Client: The site mixes exposed charges, from aspartate, glutamate and lysine, with small hydrophobic patches. How does an antibody cover the greasy parts while satisfying the polar ones? The target is an isopropylmalate dehydrogenase-like domain.

Target sequence: MAGHNIVVFAGDHAGPEVVAEGIKVLKAIEQHSPSAGKFNLQDHLLGGCSIDATGSPLTDEALAAANAADAVLLGAIGGPK

Starting Fv: VH: QVQLQESGPGLVKPSETLSLTCTVSGGSISDYYYYWGWIRQPPGKGLEWIGSITYYGIIRYNPSLKSRVTISVDTSKNQFSLKMNSMTAADTAVYYCARQEGYYYGSSRSRGRMAFDYWGQGTLVTVSS VL: QSALTQPPSVSGAPGQRVAISCTGSSANIKLKGPVHWYQQLPRTAPKLLIYGKDKRPSGVPDRFSGSQSGTSASLVITGLQPEDEADYFCQSLEYSLMMSVFGTGTKVTVL

Predicted starting complex, target first:
Amino acid sequence: MAGHNIVVFAGDHAGPEVVAEGIKVLKAIEQHSPSAGKFNLQDHLLGGCSIDATGSPLTDEALAAANAADAVLLGAIGGPK
Amino acid sequence: QVQLQESGPGLVKPSETLSLTCTVSGGSISDYYYYWGWIRQPPGKGLEWIGSITYYGIIRYNPSLKSRVTISVDTSKNQFSLKMNSMTAADTAVYYCARQEGYYYGSSRSRGRMAFDYWGQGTLVTVSS
Amino acid sequence: QSALTQPPSVSGAPGQRVAISCTGSSANIKLKGPVHWYQQLPRTAPKLLIYGKDKRPSGVPDRFSGSQSGTSASLVITGLQPEDEADYFCQSLEYSLMMSVFGTGTKVTVL
Repeated sequence: MAGHNIVVFAGDHAGPEVVAEGIKVLKAIEQHSPSAGKFNLQDHLLGGCSIDATGSPLTDEALAAANAADAVLLGAIGGPK
Repeated sequence: QVQLQESGPGLVKPSETLSLTCTVSGGSISDYYYYWGWIRQPPGKGLEWIGSITYYGIIRYNPSLKSRVTISVDTSKNQFSLKMNSMTAADTAVYYCARQEGYYYGSSRSRGRMAFDYWGQGTLVTVSS
Repeated sequence: QSALTQPPSVSGAPGQRVAISCTGSSANIKLKGPVHWYQQLPRTAPKLLIYGKDKRPSGVPDRFSGSQSGTSASLVITGLQPEDEADYFCQSLEYSLMMSVFGTGTKVTVL
């Protein structure tokens, strides 16, 4: 019944595509090694998209989630360009 | 042009599980930019977001429904699905599937950041004994 | 449940201007991100009408316009037509929960 809580920051630019491929690897691990447990994914905004949406590159809520998680999966971070 | 179509039973008994499927045509569900969402509307009422999923496994649920909702994707069939446990009369509604734009800075497709740009026609689900 | 408040109804004569407000009411809801608007004709699915606060998809007449400031957004219909009689919903993202939130809905009646 073990769960592994992972916070996902896809970020900007190529980040979402890179994160998508990383998550496919996690799913393959779940499928081929069931005793490893399940990966529980929770996404949040970081960087440019977070600034546009919230005014902050990292909200207090997103930081708290990351601090409570077992791991962080980070894509790519950039500014508004 | 992308089209979405809901399918599933129109009648569910109280306490049973609703199971709906959305078939996507004219485009691929395997696109990292989009979320695939479920929204419901009780007769004569407003819209309530149920949840959204990416094809690679990020899932978001409405917190008020999370304990009894499961959303899944089947990329080989170009479909995504909704299961909702413990149905009651209050769950009687039209259920829509919809494509949701992503929210990623720098994407050439960042048009409507989390807007639902294509909707299915909706399917009425009545919860009645 | 909804954190976005809209007036239940507005009305106008053909050719007139009507405005629909969309206001965040929860301390945890931020309307700094873009608000989107949907038109729902009777017994049909909602249709995206305005996205990214003020942009129109292809095929939406320019008499529909959106704006957004602070905790509030507005949809304006000028030159009101009988076919504009519908329900209108706003929508945004509640970022602390990554939750999509719809407004309470507004029925537009053409007199």

Consultant: Every structure and binding outcome here is a prediction, with no measurement behind it. Numbering runs sequentially along each chain; HC and LC mark the antibody's heavy and light chains, and unmarked residues are the target's.

Initially, HC CDR1 and CDR2 meet the helix spanning Pro16 to Lys24 and the strand carrying Asp43. HC CDR3 reaches Leu45 and Asp52, while LC CDR3 lies against Thr54 and Glu61.

Client: What happens with HC Y35N/Y103I and LC G33S/Y95V?

Consultant: Predicted binding is about the same. HC Asn35 loses tyrosine's hydrogen bond to Asp43. HC Ile103 keeps Leu45 but drops the bond to the Ala53 backbone, which LC Ser33 now supplies, perhaps compensating. LC Val95 touches only Thr54. The starting design remains the current lead.

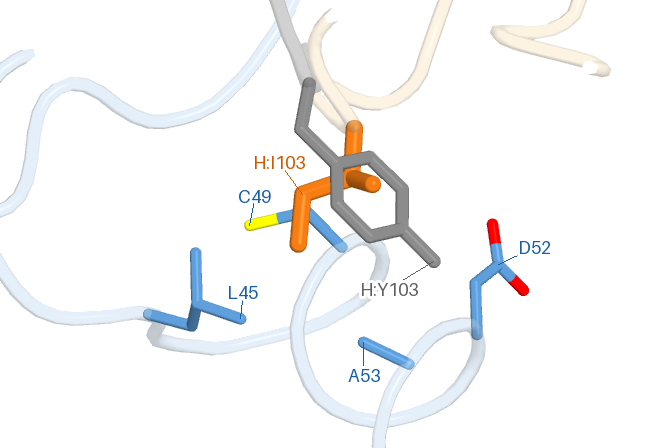
HC Y103I near Leu45, Cys49, Asp52 and Ala53, with the old side chain gray, the new orange and the target blue. Dashes in these pictures mark polar contacts in a single prediction; only those that persist from model to model count as bonds in the text.

Client: And HC Y35R/R60H/Y105D with LC K32W?

Consultant: Again, predicted binding hardly changes, so the lead stays. The antibody repositions, and HC Asp105 abandons tyrosine's contacts around Asp12 and Asp52. Asp43 keeps its partners, however: HC Arg35 takes over the salt bridge from HC Arg60, whose histidine replacement forms hydrogen bonds there. LC Trp32 finds no lasting contact.

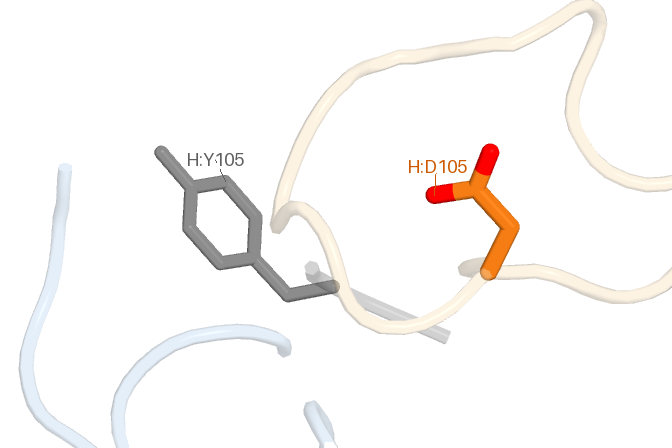
HC Y105D, with the old binder laid onto the new pose and no target residue close enough to draw.

Client: How about HC Y56R/Y103Q/Y105S/R113G?

Consultant: That is predicted to weaken binding. It removes rings lying against Ala20, Ile23, Leu45 and Asp12, plus a salt bridge to Asp52. No reliable binding arrangement emerges, and no single mutation can be blamed.

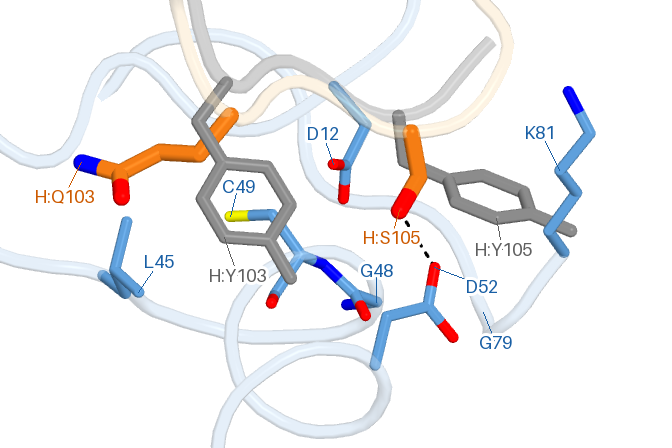
HC Y105S/Y103Q with Asp12, Leu45, Gly48, Cys49, Asp52, Gly79 and Lys81.

Client: HC Y56H/I58P with LC K32R?

Consultant: This variant is predicted to bind far worse, and its placement is uncertain. HC Tyr56 and Ile58 cover the hydrophobic patch around Ile23, whereas LC Lys32 only grazes the target. Histidine is more polar and proline constrains the backbone, so CDR2 may lose its fit.

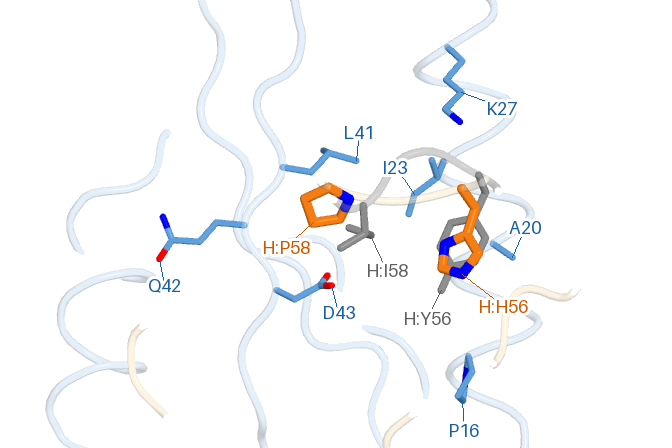
HC I58P/Y56H with Pro16, Ala20, Ile23, Lys27, Leu41, Gln42 and Asp43.

Client: What does HC R113D do alone?

Consultant: It is predicted to strengthen binding, and becomes the current lead. Yet the CDR3 salt bridge to Asp52 disappears, the aspartate gains no partner, and some packing elsewhere is lost. The contacts do not explain the improvement, but that bridge appears dispensable.

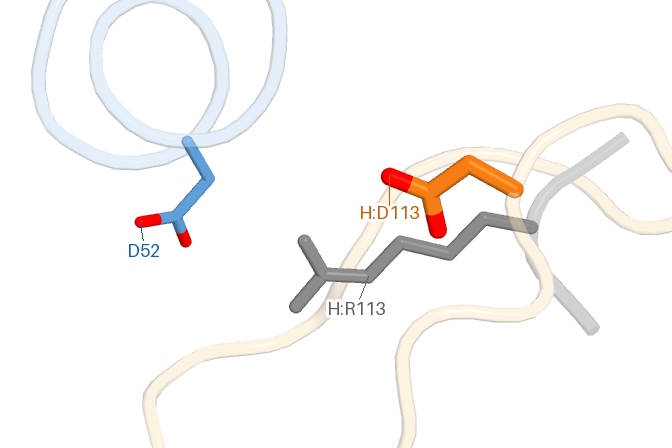
HC R113D with Asp52.

Client: Building on that, HC Y32M/Y103K with LC K32S?

Consultant: Predicted binding is much weaker, without a dependable docking position. In the lead, HC Tyr32 rests against Pro16 and hydrogen-bonds to Glu17, while HC Tyr103 meets Ala10 and Leu45 and bonds to Asp43. Neither replacement offers that pairing of ring and hydroxyl, a plausible cost. LC Lys32 has little contact to lose.

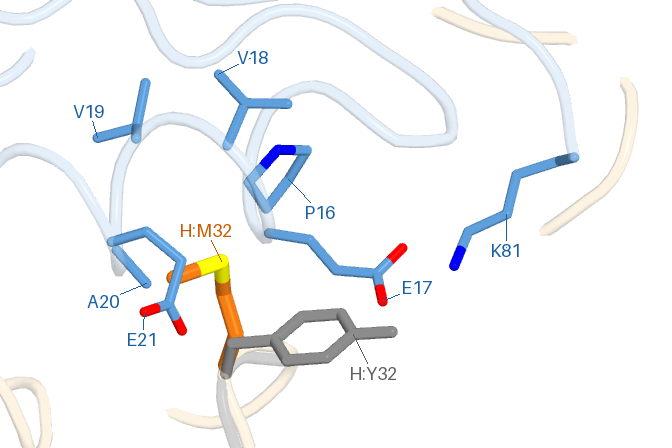
HC Y32M, laid onto the earlier pose, with Pro16 through Glu21 and Lys81.

Client: HC Y35L/Y103F with LC K32Q?

Consultant: These are expected to hurt. HC Phe103 still touches Leu45, but both tyrosine hydrogen bonds to Asp43 vanish, and HC Leu35 and LC Gln32 stay off the target. Leaving that carboxylate short of donors may be the problem.

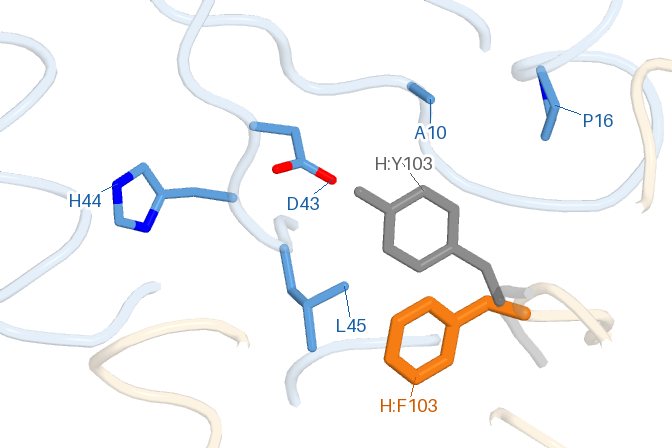
HC Y103F with Ala10, Pro16, Asp43, His44 and Leu45.

Client: HC G106R with LC L93F/S96F?

Consultant: The model makes this variant more likely to bind, and all three mutations carry forward. LC Ser96 touches only Glu61, while phenylalanine spreads across Thr54, Thr59 and Glu61. HC Arg106 and LC Phe93 make no persistent contact, so the broader coverage is a likely contributor, though it is not isolated here.

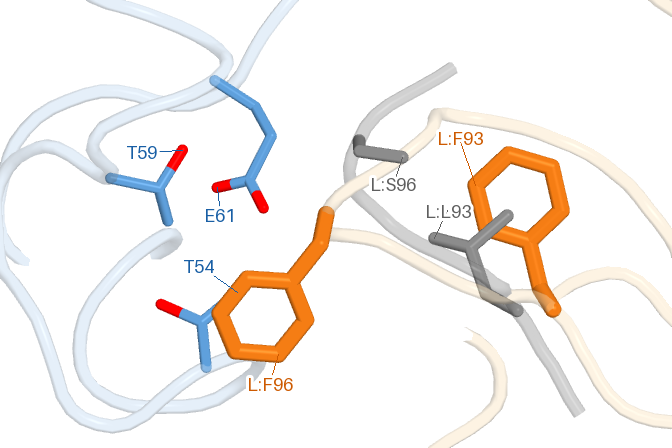
LC S96F/L93F with Thr54, Thr59 and Glu61.

Client: Then HC Y55M/I59V/Y103R with LC Y95K?

Consultant: Binding is predicted to weaken sharply, with no trustworthy arrangement of the complex. The lead's HC Tyr55 bonds to Lys24, HC Tyr103 now bonds to Cys49 and Asp52, and LC Tyr95 covers Leu45 and Ala53; HC Ile59 merely brushes the strand. Losing the rings and putting charge beside Leu45 could both matter.

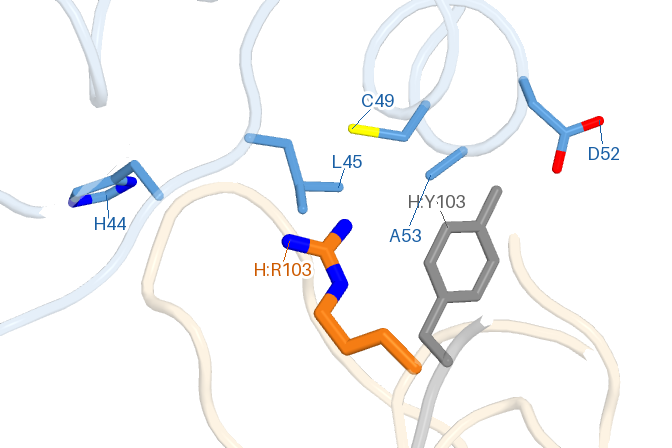
HC Y103R, laid onto the earlier pose, with His44, Leu45, Cys49, Asp52 and Ala53.

Client: HC S107Y by itself?

Consultant: Predicted binding is essentially unchanged. Serine sits clear of the target, and tyrosine only skims Lys81, although neighboring HC Arg106 gains a hydrogen bond to His13. The current lead stands.

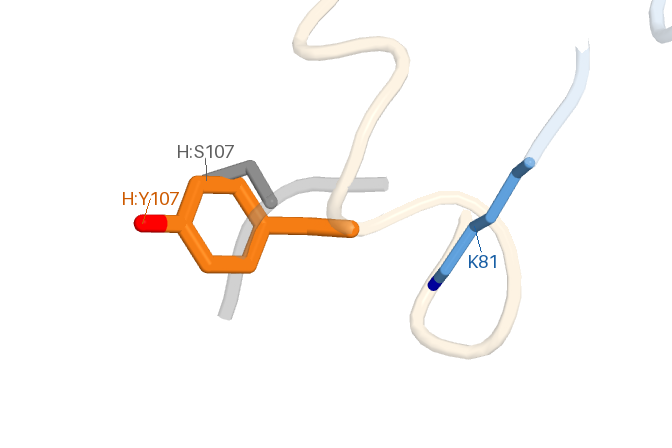
HC S107Y with Lys81.

Client: HC Y32A/R60G/Y105F?

Consultant: Together they are expected to hurt badly. HC Ala32 loses the hydrogen bond to Glu21, and HC Gly60 gives up the Asp43 salt bridge. The antibody settles differently, with HC Phe105 and Tyr33 reaching His13, but those gains apparently cannot replace the polar anchors.

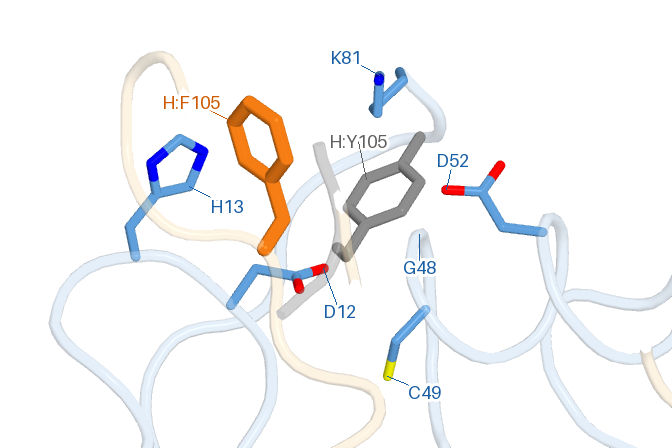
HC Y105F with Asp12, His13, Gly48, Cys49, Asp52 and Lys81.

Client: HC Y56A/R111L with LC F96I?

Consultant: Predicted binding is weaker. HC Ala56 still meets Ala20 and Ile23 with less surface, HC Leu111 loses a faint contact with Asp52, and LC Ile96 misses Thr59. Thinner coverage at both ends of the site may be responsible.

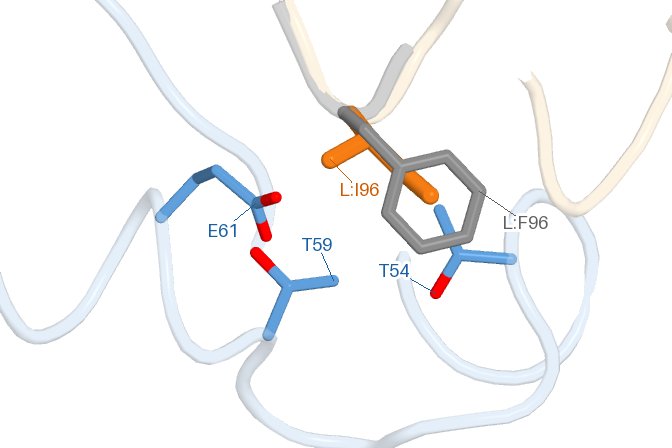
LC F96I with Thr54, Thr59 and Glu61.

Client: What about just HC Y55I?

Consultant: It is predicted to bind much worse. This CDR2 tyrosine lies along Lys24 and hydrogen-bonds to it; isoleucine does neither, and the antibody moves. The first variant tolerates losing Lys24 while HC Tyr55 engages Pro16 and Glu17 instead, so I infer that the tyrosine's hold on this helix matters more than its exact partner.

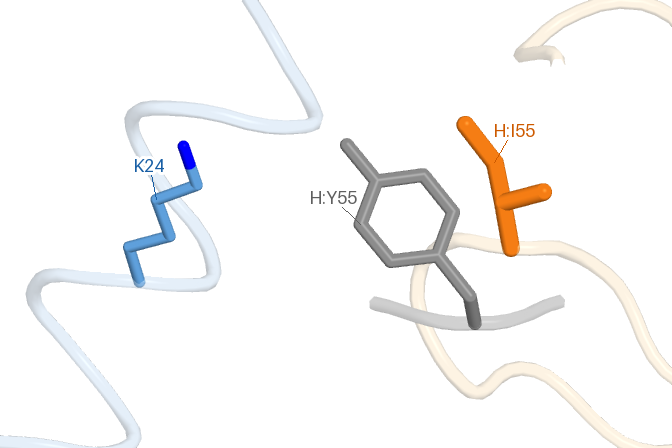
HC Y55I with Lys24.

Client: And just LC F96L?

Consultant: That is predicted to weaken binding. Leucine keeps Thr59 and Glu61 but loses Thr54, and HC Tyr32 loses its bond to Glu21. Since isoleucine also covers only part of this patch, a broad, flat ring seems to suit it better than a branched chain.

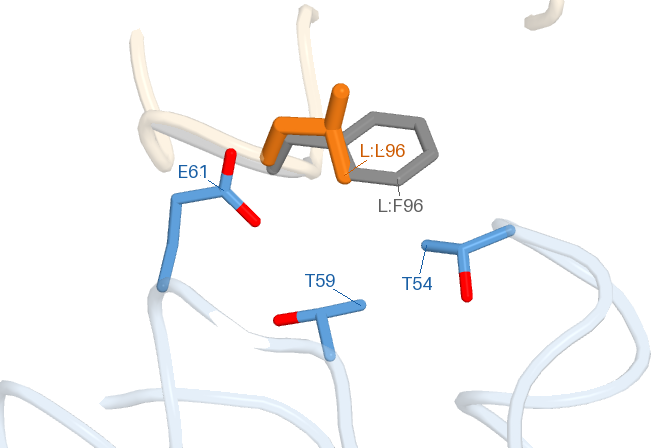
LC F96L with Thr54, Thr59 and Glu61.

Client: HC D31G/I58V/S107Y with LC G33A?

Consultant: Predicted binding is stronger, making this the current lead. HC Val58 trades Val8 and Ile23 for Leu41 and Gln42, keeping Asp43. HC Gly31 and LC Ala33 make no lasting contact, and HC Tyr107 just brushes Asp52. Unchanged HC Tyr33 now lies against Pro16 and bonds to Glu17 and the His13 backbone. Removing a nearby negative charge might allow that, but the credit cannot be assigned.

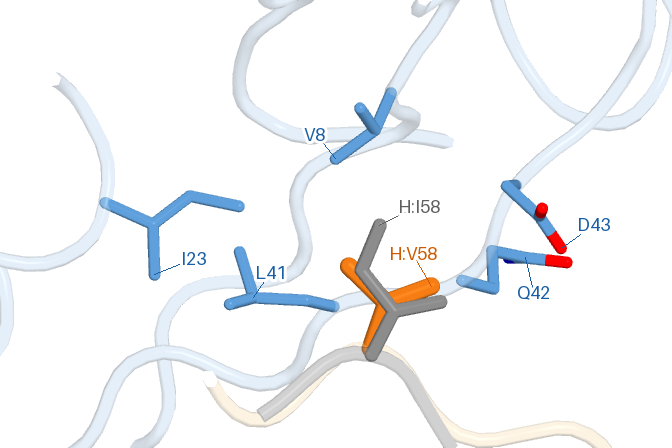
HC I58V with Val8, Ile23, Leu41, Gln42 and Asp43.

Client: HC Y56L/R60F/Y105F with LC F96K?

Consultant: By the model, it is far less likely to bind. HC Leu56 and LC Lys96 keep their predecessors' neighbors, and HC position 105 is off the target either way. But HC Phe60 sets a nonpolar ring against Asp43 in place of the salt bridge, and HC Tyr33 lets go. Either loss could contribute.

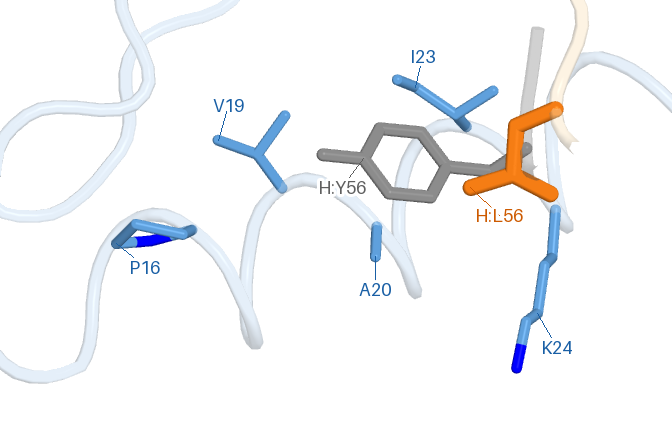
HC Y56L with Pro16, Val19, Ala20, Ile23 and Lys24.

Client: Which design comes out best overall?

Consultant: The one carrying HC D31G/I58V/G106R/S107Y/R113D and LC G33A/L93F/S96F. It is predicted to bind far better than the start, with a confidently modelled interface.

Final Fv: VH: QVQLQESGPGLVKPSETLSLTCTVSGGSISGYYYYWGWIRQPPGKGLEWIGSITYYGVIRYNPSLKSRVTISVDTSKNQFSLKMNSMTAADTAVYYCARQEGYYYRYSRSRGDMAFDYWGQGTLVTVSS VL: QSALTQPPSVSGAPGQRVAISCTGSSANIKLKAPVHWYQQLPRTAPKLLIYGKDKRPSGVPDRFSGSQSGTSASLVITGLQPEDEADYFCQSFEYFLMMSVFGTGTKVTVL

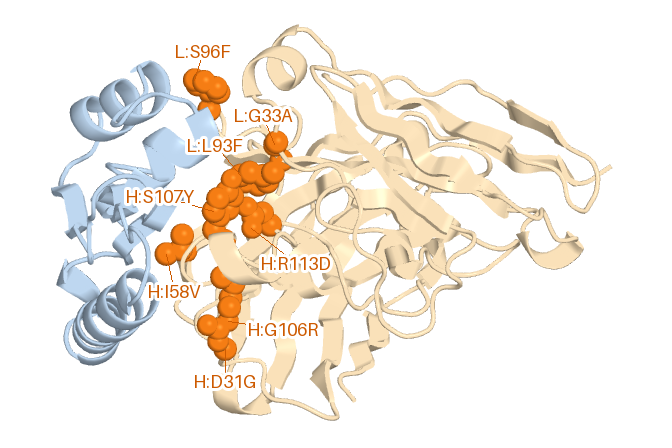
The final complex, with the target pale blue, the binder pale orange and side chains differing from the start as orange spheres.

Client: So what does this target want from a binder?

Consultant: The predictions favor tyrosines along the helix: HC Tyr32 and Tyr33 for Glu21 and Glu17, HC Tyr55 for Lys24, and HC Tyr56 over Ala20 and Ile23. Asp43 wants hydrogen-bond donors and positive charge, here HC Tyr35 and Arg60, with a compact hydrophobic residue at HC position 58 against the strand. LC Tyr95 and Met98 cover Leu45, and an aromatic ring at LC position 96 spans Thr54, Thr59 and Glu61. HC CDR3 needs no salt bridge to Asp52.

Single mutations argue against branched aliphatic replacements for HC Tyr55 and LC Phe96. Less certainly, because the evidence comes from combinations, avoid proline at HC position 58, charged replacements for the contacting tyrosines near Leu45, and stripping Asp43 of its polar partners.